# Recognition of a ParE-like toxin domain by a minibinder

A loop tyrosine, met by several binder side chains, marks this site on a bacterial type II toxin-antitoxin system ParE-like toxin domain-containing protein. Every structure and outcome here is computed, and none is measured.

Target sequence: MPYKQLAYSKYNSTKKKLPGALRVELGHQEDVVAENPMQGEAKKGDLQGIWVRKFRFLQEEYLLAYEIDKQQKAVIFLAIGGHENFYRELKRYLKS

Starting minibinder, 64 residues: MKRRYIVVDSEAEAEDYVRRFRRRNPGHAALAYLAENEDGTASPTRWRVHKRDDEDGKLYPADR

In silico complex, binder last:
Amino acid sequence: MPYKQLAYSKYNSTKKKLPGALRVELGHQEDVVAENPMQGEAKKGDLQGIWVRKFRFLQEEYLLAYEIDKQQKAVIFLAIGGHENFYRELKRYLKS
Amino acid sequence: MKRRYIVVDSEAEAEDYVRRFRRRNPGHAALAYLAENEDGTASPTRWRVHKRDDEDGKLYPADR
């Protein structure tokens, strides 16, 4: 069975502001993550505990950051955005 | 969303801490995973528990 899909409030707010076509594709990518969360890239150091899935949409690369709660069998979506400055902005958010 | 954590010496202790934290803070994120050594490798024994008891740490269903 796939993992449950949870999110922080800020992630849901960001998702609502995305263009409709990208939001639809993001929903598909969220399902892919939930089916096999360990397929993403486990980050280290300042981002330990965070996983990232990269995907392309309309010739652009997007990053989907999430956490995995194995005990509750849930993925927790944390951030979505284009590749430029993604990690810098994510690190800033996690310290604020 | 400041990440706060503790370190414990076993998986069982980490799981128990997460369970107790969730009881006191329903709907908030708590995650446990192996801690990193100074060289970035996984610790054989130490577990990090991240816990988020503030409003930014509340969890919701992912919107469609």

That tyrosine is target Y8, contacted at the outset by binder M1, A29, R52 and L59. The binder's second strand lies against target Q48, G49, E67 and D69, while its tail follows target Q5 and A7 toward the helix bearing N12 and K16. All mutations are in the binder, and each mutant is compared with the parent sequence, the best design up to that point.

## 1. R64→Y

The R64→Y mutant is predicted to be about as good a binder as the parent sequence, which is retained. The terminal arginine hydrogen-bonds through its backbone to target R23, whereas tyrosine only grazes target N12 and K16. Binder M1 gains a hydrogen bond to target S96, and binder R52 loses its salt bridge to target E67. These changes may offset one another or simply matter little.

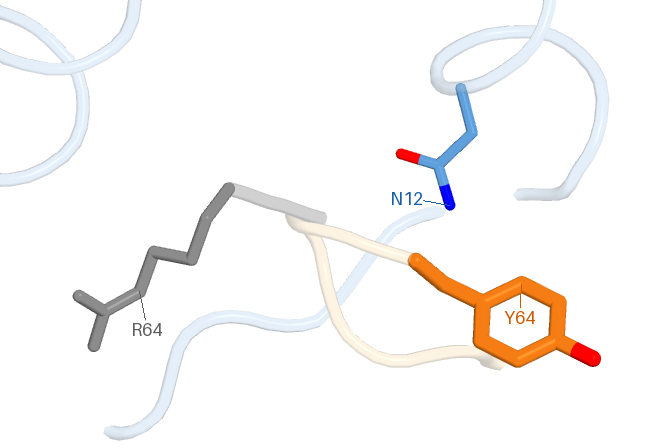
R64→Y near target N12, with the old binder laid onto the new pose, the old side chain gray, the new one orange and the target residue blue. Dashes in these pictures mark polar contacts in a single prediction; a bond that most other predictions lack is treated as absent in the text.

## 2. R52→Y

Owing to R52→Y, the modelled complex strengthens, and this mutant becomes the parent sequence. In this loop, arginine packs against and hydrogen-bonds to target Y8 and forms a salt bridge with target E67. Tyrosine instead rests against E67 and hydrogen-bonds to it. One interpretation is that arginine's contacts do not repay the cost of drawing its charge out of water.

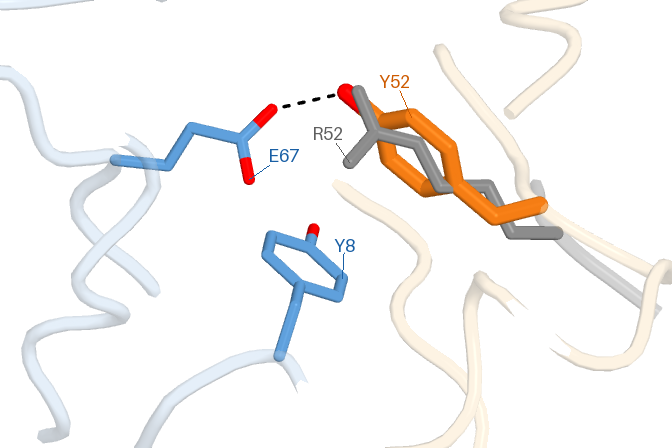
R52→Y with target Y8 and E67.

## 3. D56→L

The computed binding call for D56→L is a large loss. The loop aspartate only brushes target Y8 and Y93, while leucine settles against target Y8 and I76. Elsewhere, however, binder R3 leaves target I50, and binder D63 loses its hold on target N12. The new hydrophobic contact may come at the price of shifting the rest of the binder.

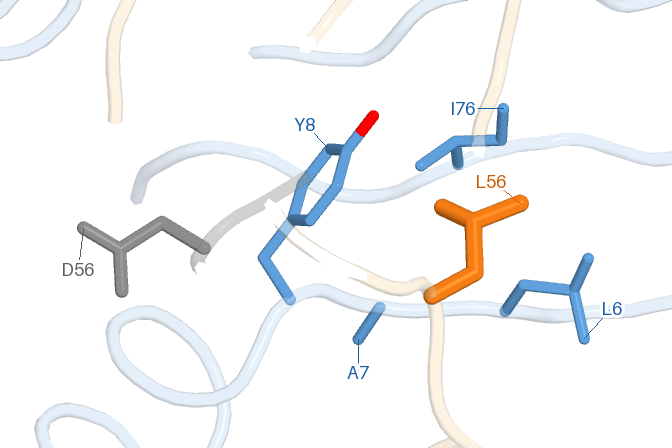
D56→L with target L6, A7, Y8 and I76, the old binder laid onto the new pose.

## 4. E36→K/Y52→R/Y60→K

The E36→K/Y52→R/Y60→K form is expected to grip the target far less tightly. Lysine at loop position 36 keeps contact with target Q48 but gives up target K44 and the hydrogen bond to the G45 backbone. Binder R52 resumes its earlier contacts, and K60 keeps the backbone pairing with target A7 but no longer leans on S9. Each mutation adds positive charge, plausibly unwelcome at a site bordered by lysines, but none can be blamed alone.

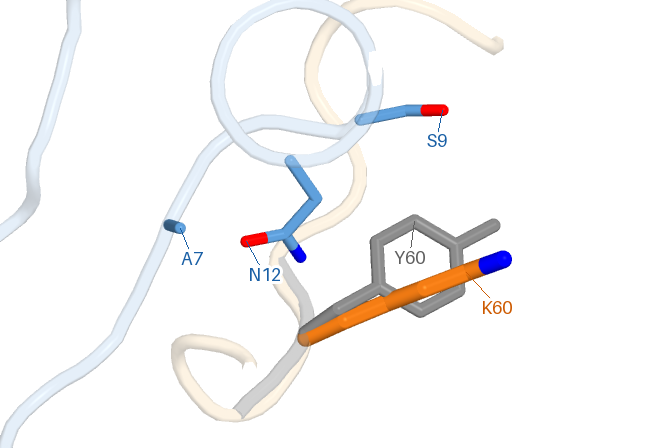
Y60→K with target A7, S9 and N12.

## 5. A30→F/R48→L

For A30→F/R48→L, the predicted strength of binding shrinks sharply. In the parent sequence, these strand residues make only glancing contact with target D69 and Q48, respectively. The mutant cannot be placed reliably on the target, so its contacts offer no explanation. A bulky ring in place of alanine could disturb the binder's sheet, although the two effects are not separated.

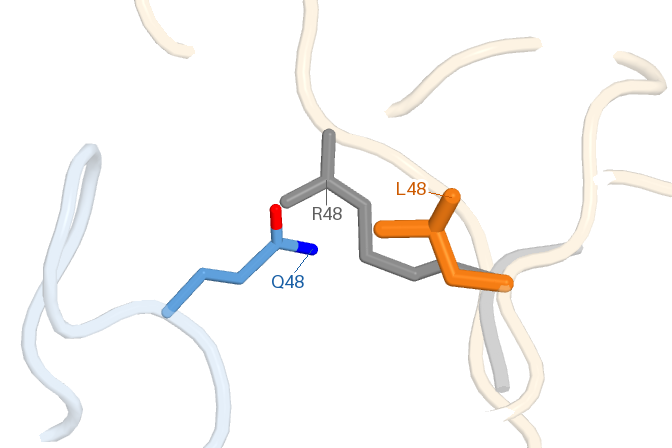
R48→L near target Q48, the mutant laid onto the earlier design's pose.

## 6. G57→R

The G57→R mutant is predicted to be a far worse binder than the parent sequence. Both residues merely skim target Y8, so the contacts do not account for the result. Glycine allows backbone angles that strain other residues, and this loop may depend on that freedom.

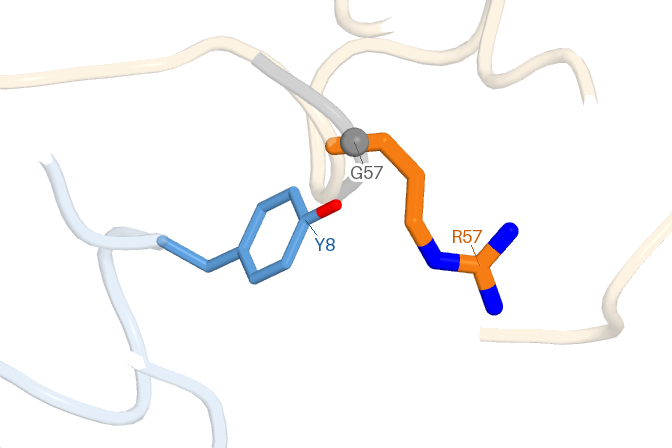
G57→R beside target Y8.

## 7. K2→V/L31→K/P61→S

With K2→V/L31→K/P61→S, the modelled complex weakens greatly and has no dependable geometry. In the parent sequence, K2 lightly touches the target's C-terminus, L31 lies against target E67 and D69, and the P61 backbone hydrogen-bonds to target N12. A lysine facing acidic residues looks attractive, but it replaces a hydrophobic strand residue, and removing proline may loosen the tail. The individual contributions are unresolved.

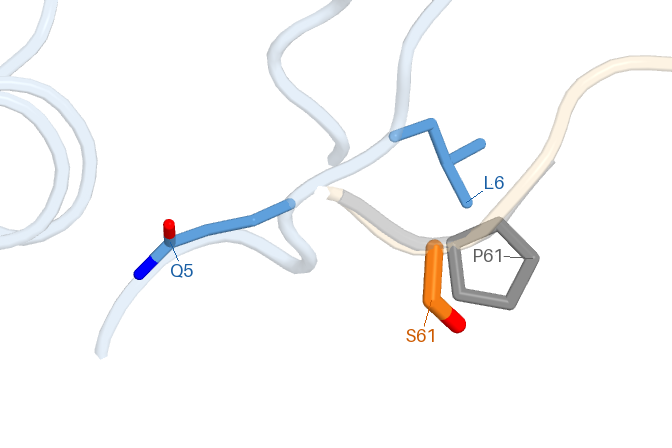
P61→S with target Q5 and L6.

## 8. L34→M

For L34→M, the computed verdict on binding is a large loss. This second-strand leucine hydrogen-bonds to target Q48 through its backbone, which methionine could also do, yet no credible bound arrangement emerges. The contacts leave this unexplained; the branched side chain may help hold the strand in place.

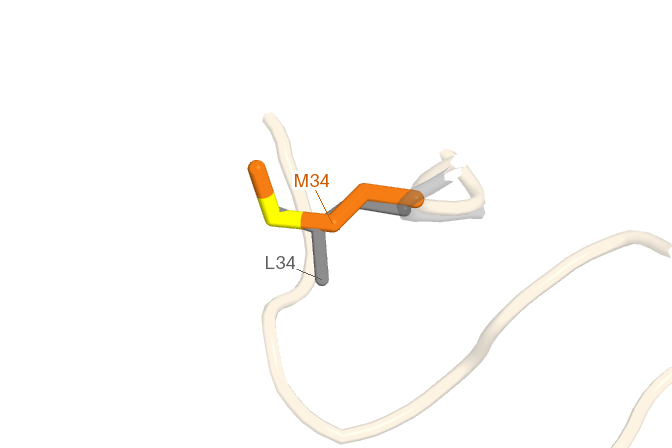
L34→M, the mutant laid onto the earlier design's pose, with no target residue close enough to draw.

## 9. L34→E/L59→S

The L34→E/L59→S form is expected to hold the target much less tightly. Binder E34 preserves the backbone hydrogen bond to target Q48. Serine at loop position 59 still meets target Y8 but no longer reaches I76, and binder P61 loses its bond to target N12. Reduced hydrophobic cover is a plausible cause, but so is the loss of L34, whose replacement by methionine is costly on its own.

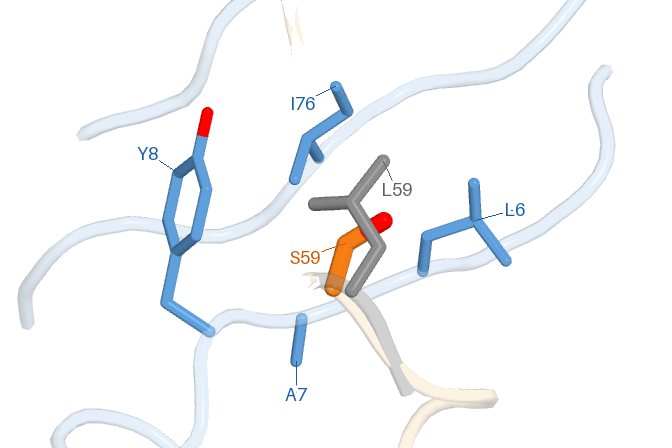
L59→S with target L6, A7, Y8 and I76.

## 10. N25→K/A42→I/L59→V

For N25→K/A42→I/L59→V, the predicted strength of binding grows, and all three mutations enter the parent sequence. Loop positions 25 and 42 have no persistent target contact before or after. Valine keeps leucine's contacts with target Y8 and I76 and adds L6, suggesting that a compact hydrophobic group suits this patch, though its effect is not isolated. Binder K2 also gains contact with target S96, while binder R3 loses its bond to target D46 and binder E36 its packing against target K44 and Q48.

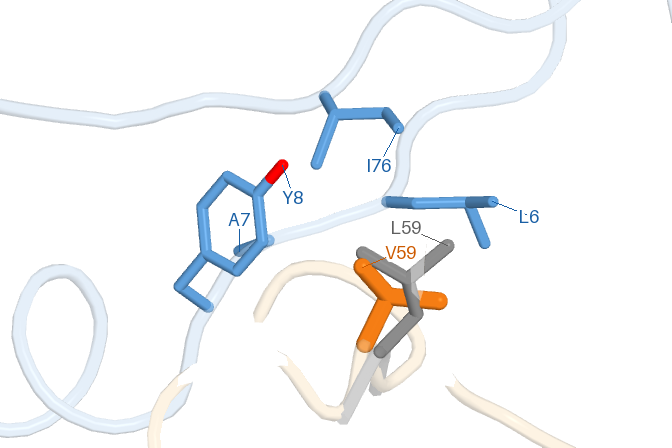
L59→V with target L6, A7, Y8 and I76.

## 11. E36→P/Y52→R/Y60→K

The E36→P/Y52→R/Y60→K mutant is predicted to be a worse binder than the parent sequence. Proline trades the hydrogen bond to target G45 for packing against Q48, arginine again bridges to target E67, and lysine again forfeits target S9. Among other shifts, binder L34 loses its bond to target Q48 and binder R3 its salt bridge to target E67. The two mutations shared with mutant 4 are suspects, with independent evidence only against R52.

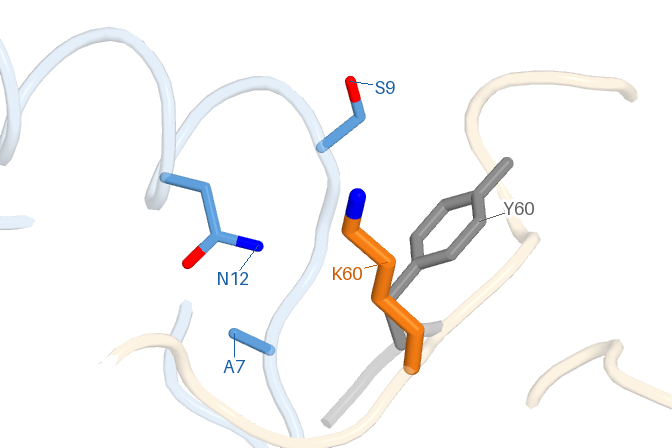
Y60→K alongside target A7, S9 and N12.

## 12. Y52→N

After Y52→N, the modelled complex stays about as stable as before, and the parent sequence keeps tyrosine. Asparagine gives up the packing and hydrogen bond with target E67 and finds no lasting partner, while binder E36 gains contacts with target K44 and Q48, and binder V59 with target A7. The benefit in mutant 2 may therefore owe more to removing arginine than to adding tyrosine.

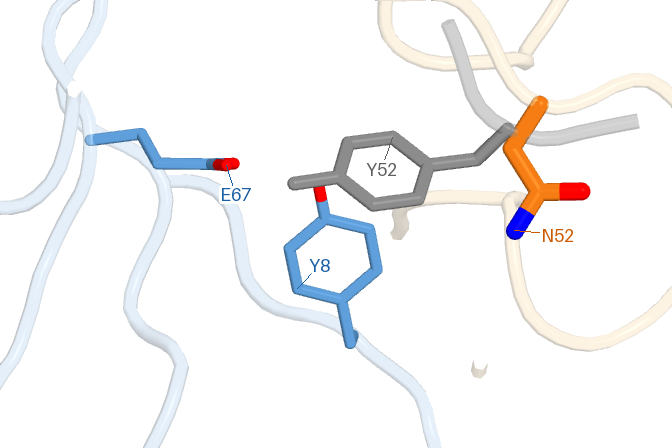
Y52→N with target Y8 and E67.

## 13. A29→S

The computed binding call for A29→S is a large loss. The methyl group of this loop alanine sits against target Y8, and with serine the binder has no trustworthy placement. A hydroxyl buried without a hydrogen-bond partner is expensive, which could explain so large a response to one added oxygen.

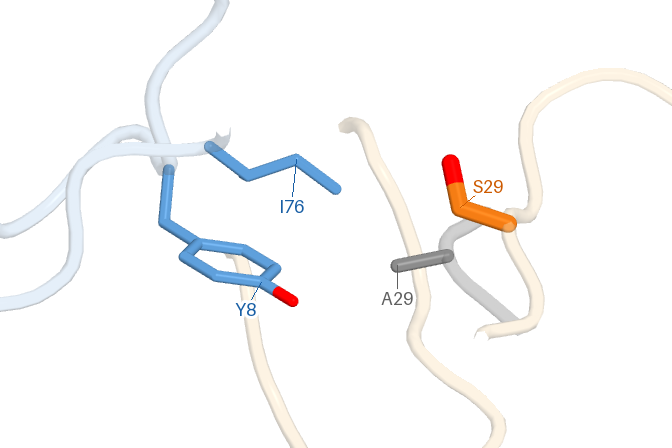
A29→S near target Y8 and I76, the mutant laid onto the earlier design's pose.

## 14. L31→F/D63→L

The L31→F/D63→L form is expected to grip the target more tightly, and it becomes the parent sequence. Phenylalanine retains the contacts with target E67 and D69 and extends to I76. Leucine preserves the backbone hydrogen bonds to target N12 and K15 and packs against K16 as well as N12. Nearby polar contacts rearrange at binder R3, L34 and E36. Both mutations add nonpolar contact, a likely source of the gain, but the credit cannot be divided.

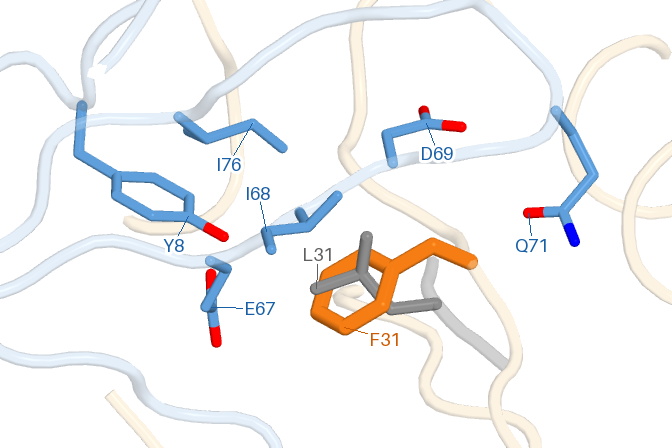
L31→F with target residues including Y8, E67, D69 and I76.

## 15. H50→Q

For H50→Q, the predicted strength of binding grows, and the mutation is carried forward. This third-strand position is marginal to the interface: histidine grazes target Q48, and glutamine grazes target E67. Elsewhere, binder M1 gains packing against target L78 and L94, and binder R3 recovers its salt bridge to target E67, while some hydrogen bonds to target K44 and Q48 disappear. The benefit appears indirect, perhaps a small reseating of the binder.

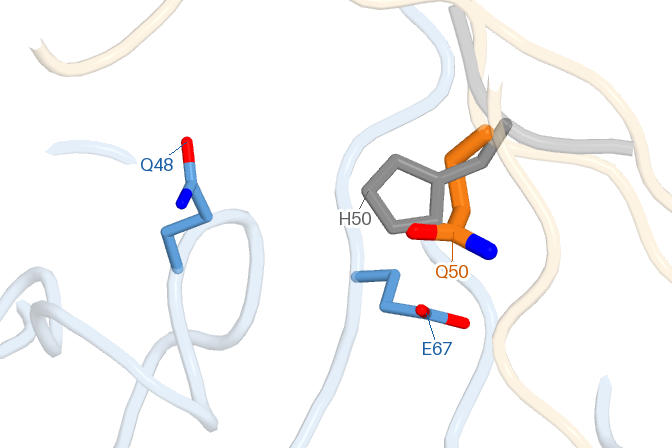
H50→Q with target Q48 and E67.

## 16. R3→M

The R3→M mutant is predicted to bind about as well as the parent sequence, so arginine stays. Methionine gives up hydrogen bonds to the target D46 and Q48 backbones, contact with I50 and the salt bridge to E67. It still lies against target L94 and adds a backbone pairing there, while binder M1, Y33 and E36 gain hydrogen bonds. Arginine's polar network thus seems replaceable.

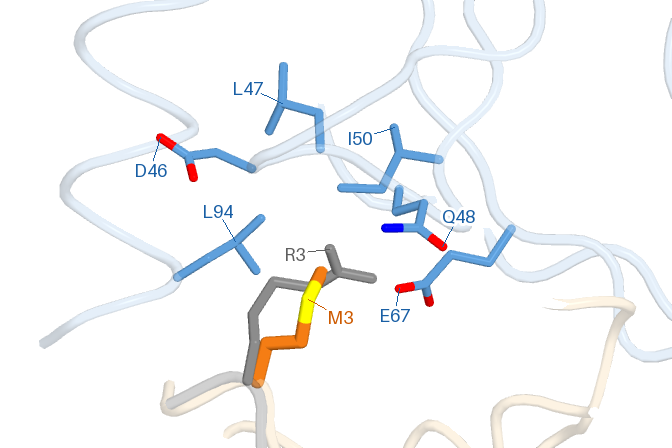
R3→M with target D46, L47, Q48, I50, E67 and L94.

## 17. V18→I

With V18→I, the modelled complex holds much as before, and the mutation is not adopted. Valine in the binder's helix has no sustained target contact, whereas the longer isoleucine reaches target Q71. Touching a polar loop residue at the rim probably buries too little surface to matter.

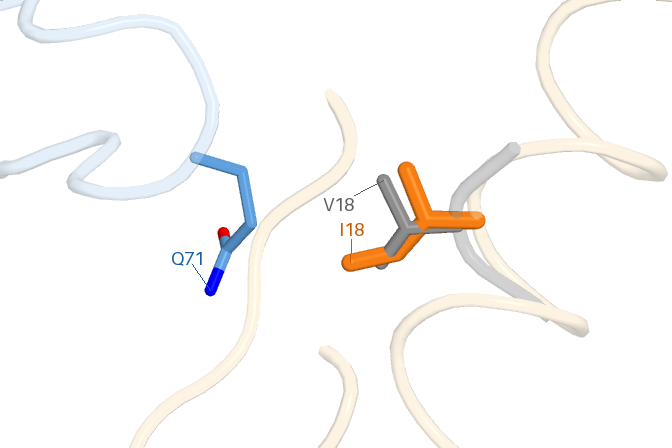
V18→I beside target Q71.

## What the target asks of a binder

The best design overall is mutant 15, which carries N25→K/L31→F/A42→I/H50→Q/R52→Y/L59→V/D63→L. It is predicted to bind far better than the starting design, with a confidently modelled interface.

Final sequence: MKRRYIVVDSEAEAEDYVRRFRRRKPGHAAFAYLAENEDGTISPTRWRVQKYDDEDGKVYPALR

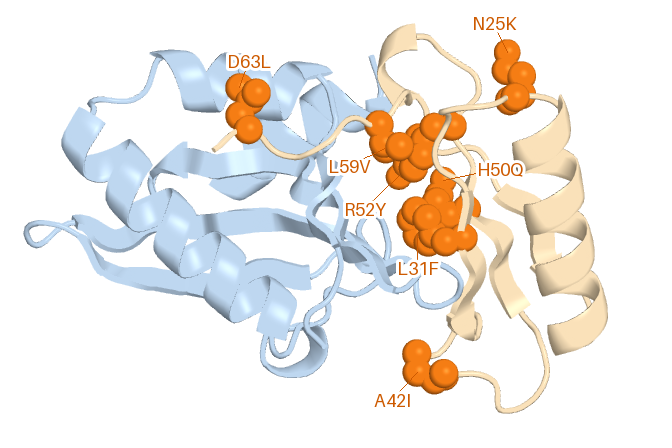
The whole final complex, with the target pale blue, the binder pale orange and side chains that differ from the start as orange spheres.

The predictions favor nonpolar cover around target Y8 and I76: alanine at binder position 29, phenylalanine at 31 and valine at 59, with M1 reaching from target Y8 to L78, Y93 and L94. In the tail, they favor backbone hydrogen bonds from positions 60 to 63, with tyrosine at 60 and leucine at 63. The preferences at 31, 59, 60 and 63 rest on combined mutations. Binder Y33 and E36 engage the target loop around Q48, and binder R22 pairs with target D69, though none is varied alone.

Near target E67, neutral side chains do well: glutamine at binder position 50, and tyrosine or asparagine at 52. Positions 3, 18 and 64 tolerate the replacements tried. The predictions disfavor arginine at 52 despite its salt bridge, and even a small hydroxyl at 29. They also favor keeping binder L34, D56 and G57, whose value may lie in shaping the binder that presents these contacts.